The target is an expressed protein from the Pelagomonadales, and the sequence studied here may be a single domain of it. Its binding site spans a set of strands with hydrophobic and polar side chains, the neighbouring loops, and a helical region near the C-terminus.

Target sequence: MYHLDDDNRYIMVMGVGPEGSDGNYTSFAPFQIPIEYDYDVLDLKHIIQAQLGFDPDDINLRCAGDFRPDESKMGPIFGRWFKEGWHMQASVYPKGWKSALEKWREENSK

The binder is a 66-residue minibinder with two helices joined by a loop.

Starting sequence: SSKLEKILSLIRAIIEEHIQIRRDFEKAFEKESPKMSDEQKKWFKDFFEQDKQEFKEFIRDALSLL

In silico complex, binder last:
Amino acid sequence: MYHLDDDNRYIMVMGVGPEGSDGNYTSFAPFQIPIEYDYDVLDLKHIIQAQLGFDPDDINLRCAGDFRPDESKMGPIFGRWFKEGWHMQASVYPKGWKSALEKWREENSK
Amino acid sequence: SSKLEKILSLIRAIIEEHIQIRRDFEKAFEKESPKMSDEQKKWFKDFFEQDKQEFKEFIRDALSLL
């Protein structure tokens, strides 16, 4: 169960990491990170690097339905979910991963 | 192409993205589950069930607009 403590905010990190030597994405067990309102995505990537060894330049983070740039802040990304202490998640993907939606946007970006 | 064709192709892309993400997470869970605590496993399963229900609602709502 996520902590719903008003004094503390946590984000659950899950997903897949960069390709390993076997050509498959690197799996990892989900884990929680304590976060602050003004942490940015790059701060999370550095914590993920410390925990899992993934280079921040090799991953993207999807938060609240979108992949977020490094300078995006946890508070603005999650809005009232951060403010009220609701469950929050960051999904890790390799930098080269493309969703069908991203491909659709590229084909329709005229 | 017609506006309807673009809308249908967008809905298909959203469905495909959801399936792709879910597959990636299920593969990671299968590989890592022996290392996970009972709490982590429950969180993962609860998240997947919540995600499935939210996606069913999205599909229902999207189809109601067609």
């Amino acid at each position: 169960m996520y902590h719903l403590d008003d004094d503390n905010r946590y984000i659950m990190v899950m997903g897949v990491g960069p390709e390993g030597s076997d050509g498959n994405y690197t799996s990892f067990a989900p884990f929680q990170i304590p976060i602050e309102y003004d942490y940015d995505v790059l701060d999370l990537k550095h914590i993920i690097q410390a925990q899992l060894g993934f280079d921040p330049d090799d991953i993207n983070l999807r938060c609240a339905g979108d992949f977020r740039p490094d300078e995006s802040k946890m508070g603005p990304i999650f809005g009232r979910w951060f403010k009220e202490g609701w469950h929050m998640q960051a999904s890790v993907y390799p930098k080269g991963w493309k969703s069908a939606l991203e491909k659709w946007r590229e084909e329709n970006s005229k | 192409s017609s506006k309807l064709e673009k809308i249908l192709s967008l809905i298909r892309a959203i469905i495909e993205e959801h399936i792709q993400i879910r597959r990636d997470f299920e593969k990671a869970f299968e590989k890592e589950s022996p290392k996970m605590s009972d709490e982590q496993k429950k969180w993962f399963k609860d998240f997947f069930e919540q995600d499935k229900q939210e996606f069913k609602e999205f599909i229902r709502d999207a189809l109601s607009l067609l």

All structures and binding outcomes here are computational predictions, not measurements. Each round makes substitutions in the best design so far, called the reference, and is judged against it.

At the outset, helix 1 of the binder runs from target W104, past R62 and M14, to S27 and F28. The binder's loop and helix 2 gather around target M12, M14 and P30.

The first round, A13V+Q20N, is predicted to be tolerated, with no clear gain. In helix 1, binder A13 only grazes target A100, whereas the larger valine meets A100, L101 and W104. Position 20 has no lasting partner as either amide. The added contact brings no evident benefit, and the starting design remains the reference.

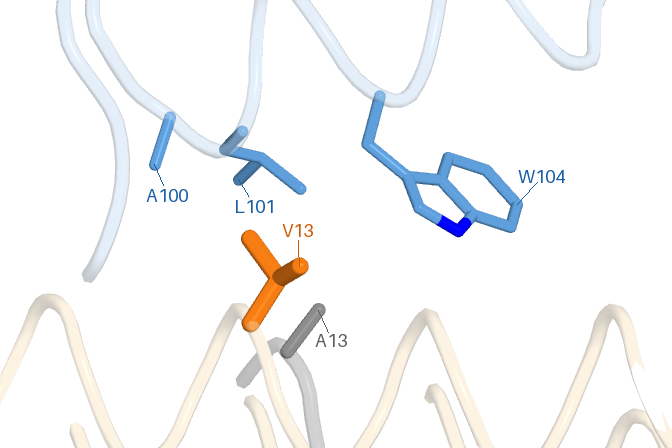
Binder A13V beside target A100, L101 and W104, with the old side chain gray, the new one orange and target residues blue. Throughout, dashed lines are the polar contacts of just the one model drawn; the description keeps to bonds found in a majority of the models.

With D24V+E32H, both in helix 1, the modelled interface deteriorates. Valine settles against target V16, which the aspartate only brushes. Histidine keeps the glutamate's contacts with target S27 and F28, adds A29 and hydrogen-bonds to the F28 backbone. These gains do not explain the decline, although the pair does remove two negative charges. It is discarded.

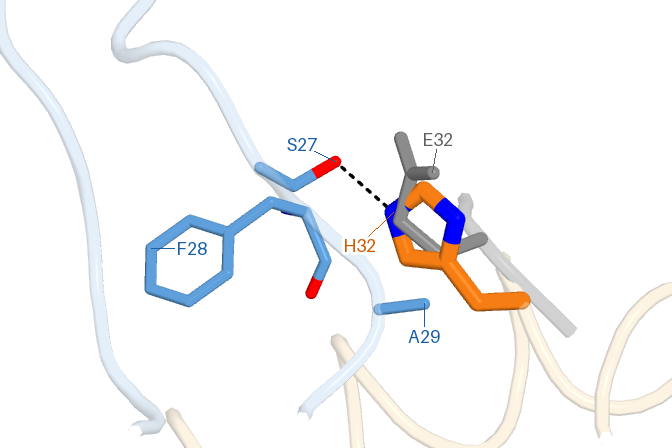
Binder E32H with target S27, F28 and A29.

A28Q+W43I is predicted to be severely damaging, and the binder can no longer be placed reliably. In the reference, binder A28 in helix 1 lies close to target G15, V16 and S27, while W43 in helix 2 covers target M12 and P30. Glutamine may crowd the first spot, or isoleucine may underfill the second. Neither is kept.

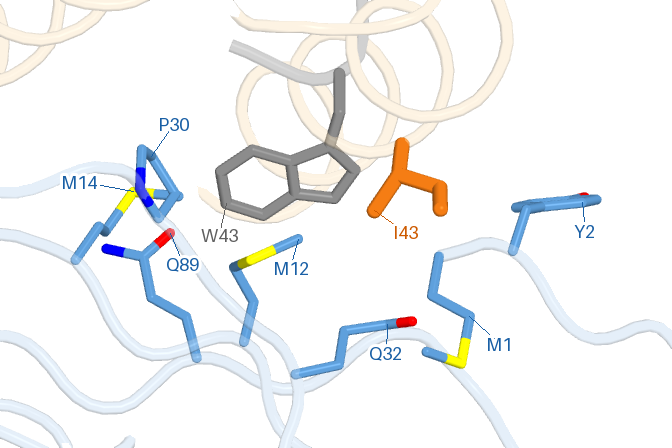
Binder W43I among target residues including M12, M14 and P30.

Next comes K27A+E54G, and the modelled interface improves. Position 27 in helix 1 has no steady partner before or after. In helix 2, E54 also lacks one, but glycine comes just within reach of target A64 and G65. Elsewhere, binder F25 gains target V16 and F47 gains target M88. Trimming side chains may let the helices sit closer, though neither substitution can be credited alone. Both enter the reference.

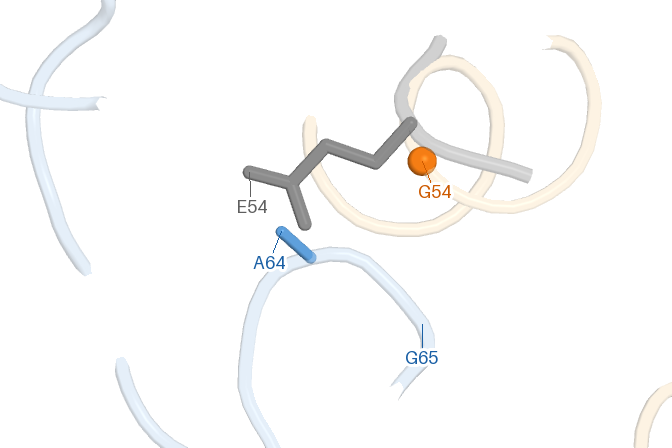
Binder E54G near target A64 and G65, with the old binder laid onto the new pose.

E17Q+E57D is predicted to be damaging. Glutamine at binder position 17, in helix 1, keeps the glutamate's contact with target A100 and its hydrogen bond to that backbone, but gives up the charge. In helix 2, the shorter D57 no longer reaches target W81. Either loss could matter, and the reference stands.

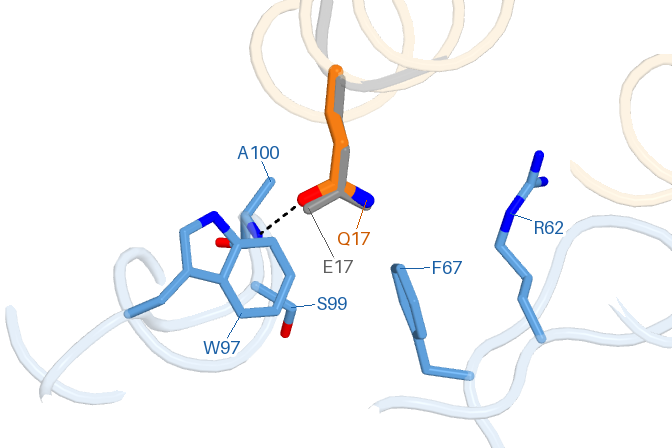
Binder E17Q with target R62, F67, W97, S99 and A100.

The lone substitution F58K is predicted to be advantageous. The phenylalanine in helix 2 has no steady partner, whereas lysine hydrogen-bonds to the backbone of target G65 and lies against L101, despite the like charge of target R62 nearby. The pose shifts. Binder K6 and A13 gain contact with target W104, while binder K6 and E17 lose hydrogen bonds. A flexible side chain with a polar tip seems to suit this loop, and K58 is carried forward.

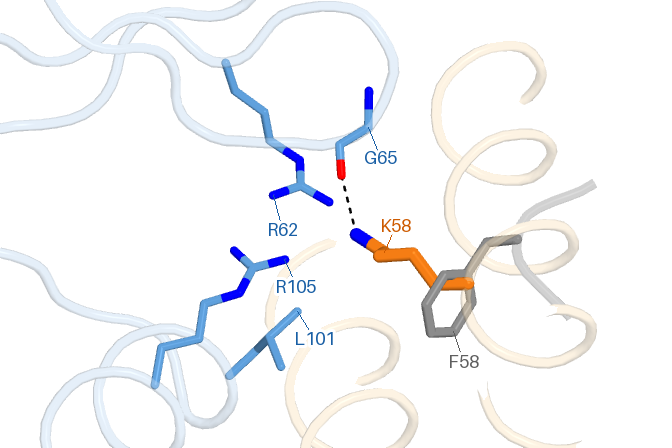
Binder F58K with target R62, G65, L101 and R105.

I21E+M36I leaves the modelled interface about as good as before. Binder I21, in helix 1, rests against target R62, Y93 and W97. Glutamate gives up the aromatic contacts but forms a salt bridge with R62, plausibly an even trade. In the binder's loop, isoleucine touches target P30 as methionine does. The reference is unchanged.

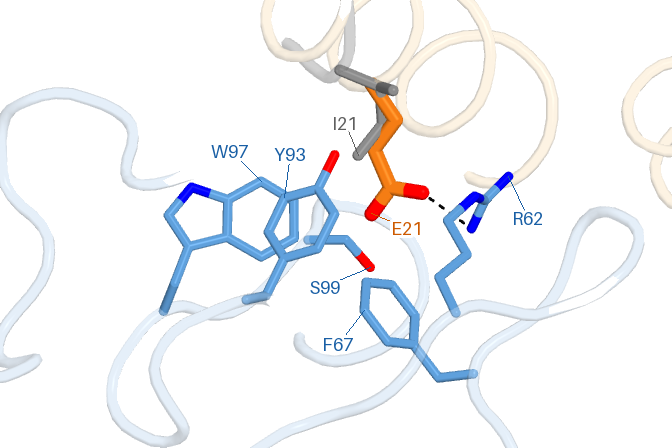
Binder I21E with target R62, F67, Y93, W97 and S99.

Under I21K, the modelled interface deteriorates. Lysine also loses the isoleucine's aromatic contacts, but it sets a positive charge beside target R62, and binder D51 loses its salt bridge to that arginine. Comparison with glutamate suggests that charge is the problem, so I21 stays.

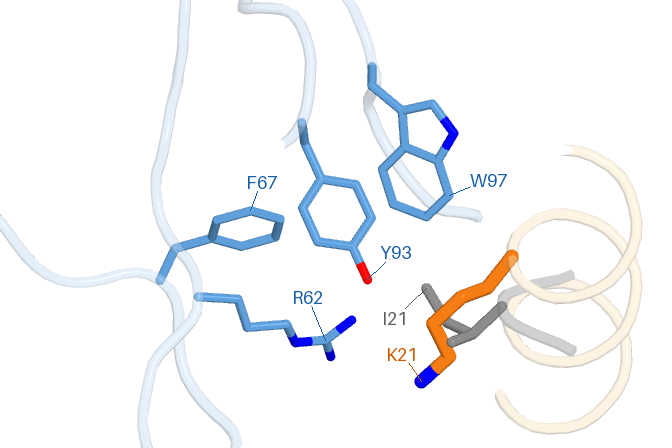
Binder I21K with target R62, F67, Y93 and W97.

F25L is predicted to be tolerated. This helix 1 position keeps target M14 and exchanges V16 for Q89. An aliphatic side chain apparently covers the methionine about as well as a ring does, but without an advantage it is not adopted.

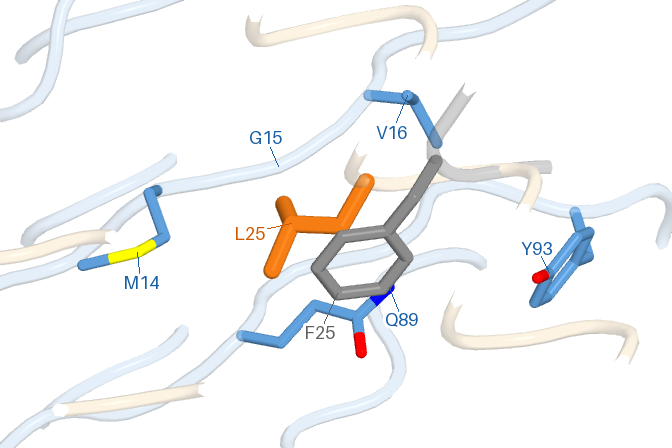
Binder F25L with target M14, G15, V16, Q89 and Y93.

For W43R+F47Y, both in helix 2, the prediction is neutral. Arginine keeps target M12, lets go of P30 and forms hydrogen bonds with Y10 and H87. Tyrosine leaves target M14, lies along H87, M88 and Q89, and hydrogen-bonds to Q89. Polar contacts seem to offset the lost hydrophobic ones, and the reference holds.

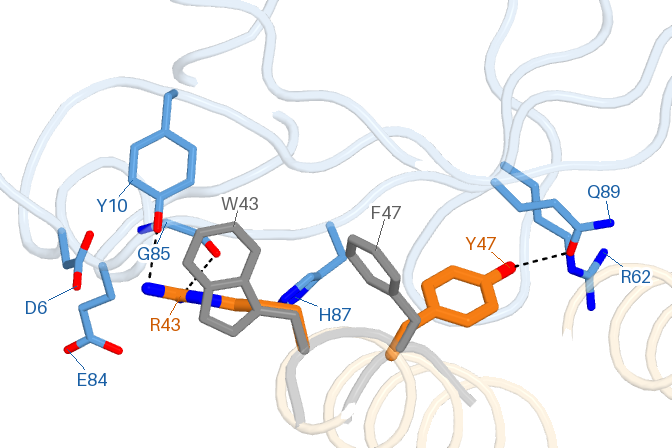
Binder W43R+F47Y near target residues including Y10, H87 and Q89, with the old binder laid onto the new pose.

Q20E is predicted to be tolerated and is not retained. Binder Q20 now leans on target W97, while glutamate instead hydrogen-bonds to the backbone of target A100. Binder E16 loses A100 and I21 loses W97, so the gain and losses may cancel.

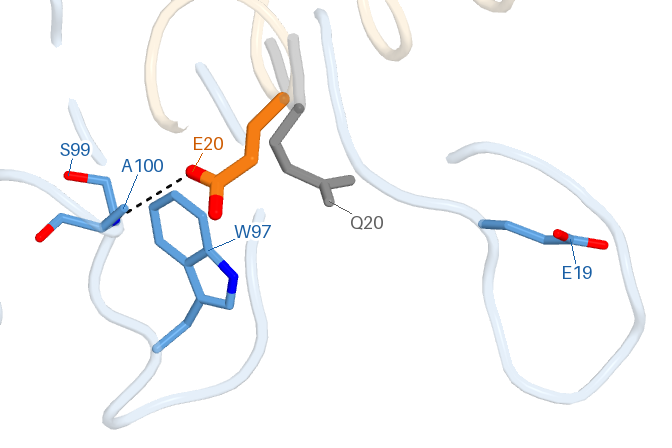
Binder Q20E with target E19, W97, S99 and A100.

With E17L+A27Y, the modelled interface deteriorates. In the current pose, binder E17 forms a salt bridge with target R62 and a hydrogen bond with S99, and touches L101. Leucine preserves only the L101 contact. Tyrosine at 27 keeps the alanine's contact with target Y25 and adds a hydrogen bond to its backbone. Stripping the polar group from position 17 is a plausible cause, though it is not isolated. The pair is dropped.

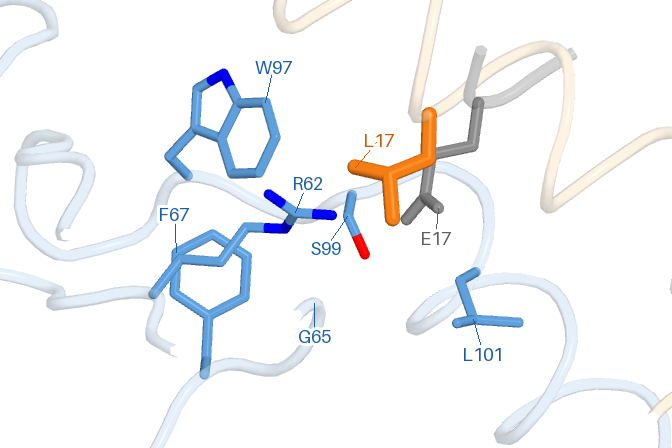
Binder E17L among target residues including R62, S99 and L101.

The prediction for E32D+F48I is that it is damaging. Aspartate keeps the charge of binder E32 but loses the hydrogen bond to target S27 and only skims F28 and P30, which suggests that reach matters. Position 48 in helix 2 has no steady target contact either way, although it could affect the binder's own packing. Neither substitution survives.

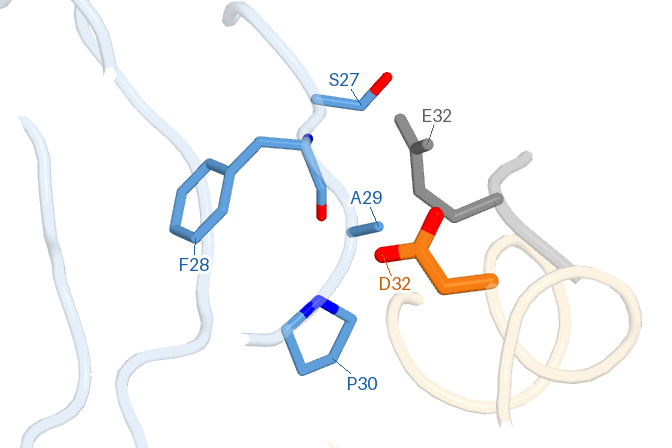
Binder E32D with target S27, F28, A29 and P30.

Q20E+W43M makes little difference to the modelled interface. Binder position 20 loses target W97 and this time only brushes S99 and A100. Methionine at 43 keeps target M12 and trades P30 for H87. Tryptophan is therefore not essential in the predictions, but it stays in the reference.

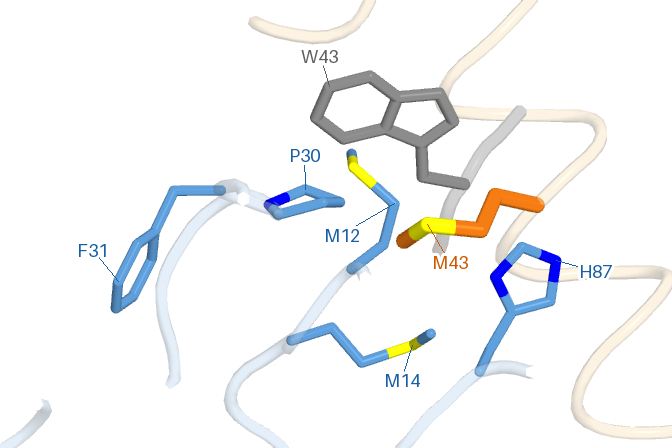
Binder W43M with target M12, M14, P30, F31 and H87.

E32K+D51T is predicted to be damaging. Lysine still touches target S27 but loses the glutamate's hydrogen bond and its contact with F28. In helix 2, threonine replaces the salt bridge from D51 to target R62 with a hydrogen bond, and binder E17 loses its bridge to R62 as well. Both sites may contribute, and both acids are retained.

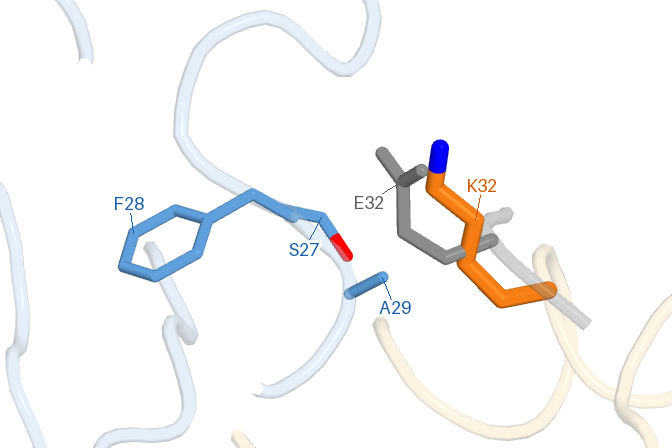
Binder E32K with target S27, F28 and A29.

With E17D+F47A, the modelled interface improves. Aspartate gives up the salt bridge to target R62 and the hydrogen bond to S99, and instead bonds to the backbone of A100 and L101. Alanine at 47 keeps the phenylalanine's contact with target M14, adds H87 and makes a backbone hydrogen bond to Q89, while binder Q50 gains a hydrogen bond to H87. The smaller residues may allow a closer fit, although their effects cannot be separated. The pair joins the reference.

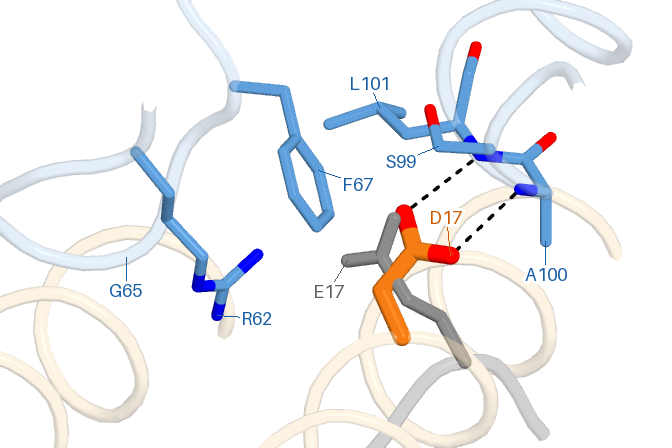
Binder E17D among target residues including R62, S99, A100 and L101.

Q20W+G54V is predicted to be strongly damaging. Binder Q20 only grazes target Y93, whereas tryptophan lies against W97. Valine presses on target G65, which glycine merely approaches. Meanwhile, binder D24 loses its hydrogen bond to target Y93, A27 loses Y25 and A28 loses V16. Bulk at either position may lever the binder away from the strands. The pair is rejected.

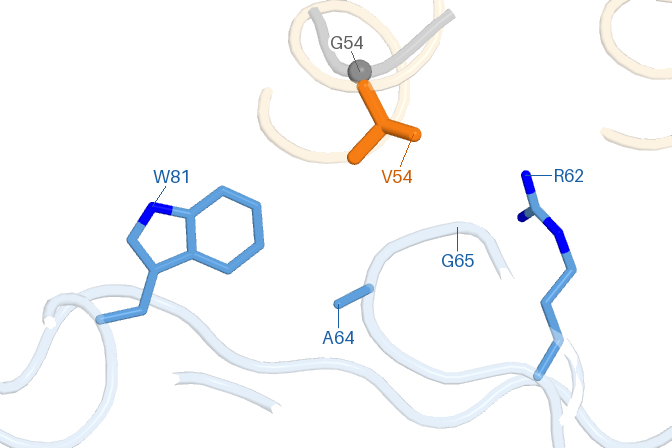
Binder G54V with target R62, A64, G65 and W81.

The best design thus carries E17D+K27A+F47A+E54G+F58K. Its modelled interface is confidently placed and greatly improved over the start.

Final sequence: SSKLEKILSLIRAIIEDHIQIRRDFEAAFEKESPKMSDEQKKWFKDAFEQDKQGFKEKIRDALSLL

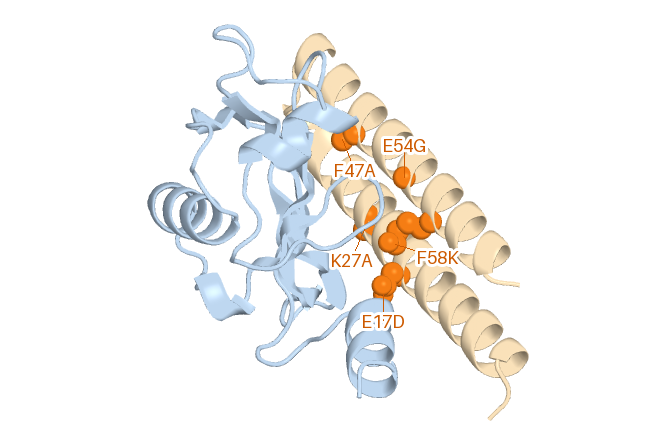
The final complex, with the target pale blue, the binder pale orange and the side chains that differ from the start as orange spheres.

The predictions favor a binder that covers target M12, M14 and P30 with hydrophobic side chains at 25, 36, 43 and 44, with some freedom in their identity, while K6, S9 and L10 hold target W104. They favor an acid at 17, where aspartate meets the backbone of target A100 and L101, glutamate at 32 to reach target S27, and aspartate at 51 to pair with target R62. Lysine at 58 is the one gain traced to a single substitution, and it ends in a salt bridge with target D66, close to where binder E57 engages R80 and W81. Small residues at 27, 47 and 54 accompany the other gains.

The clearest thing to avoid is a positive charge at 21, beside target R62. Paired substitutions also caution against replacing E32, removing the acid at 17 or 51, and adding bulk at 20, 28 or 54.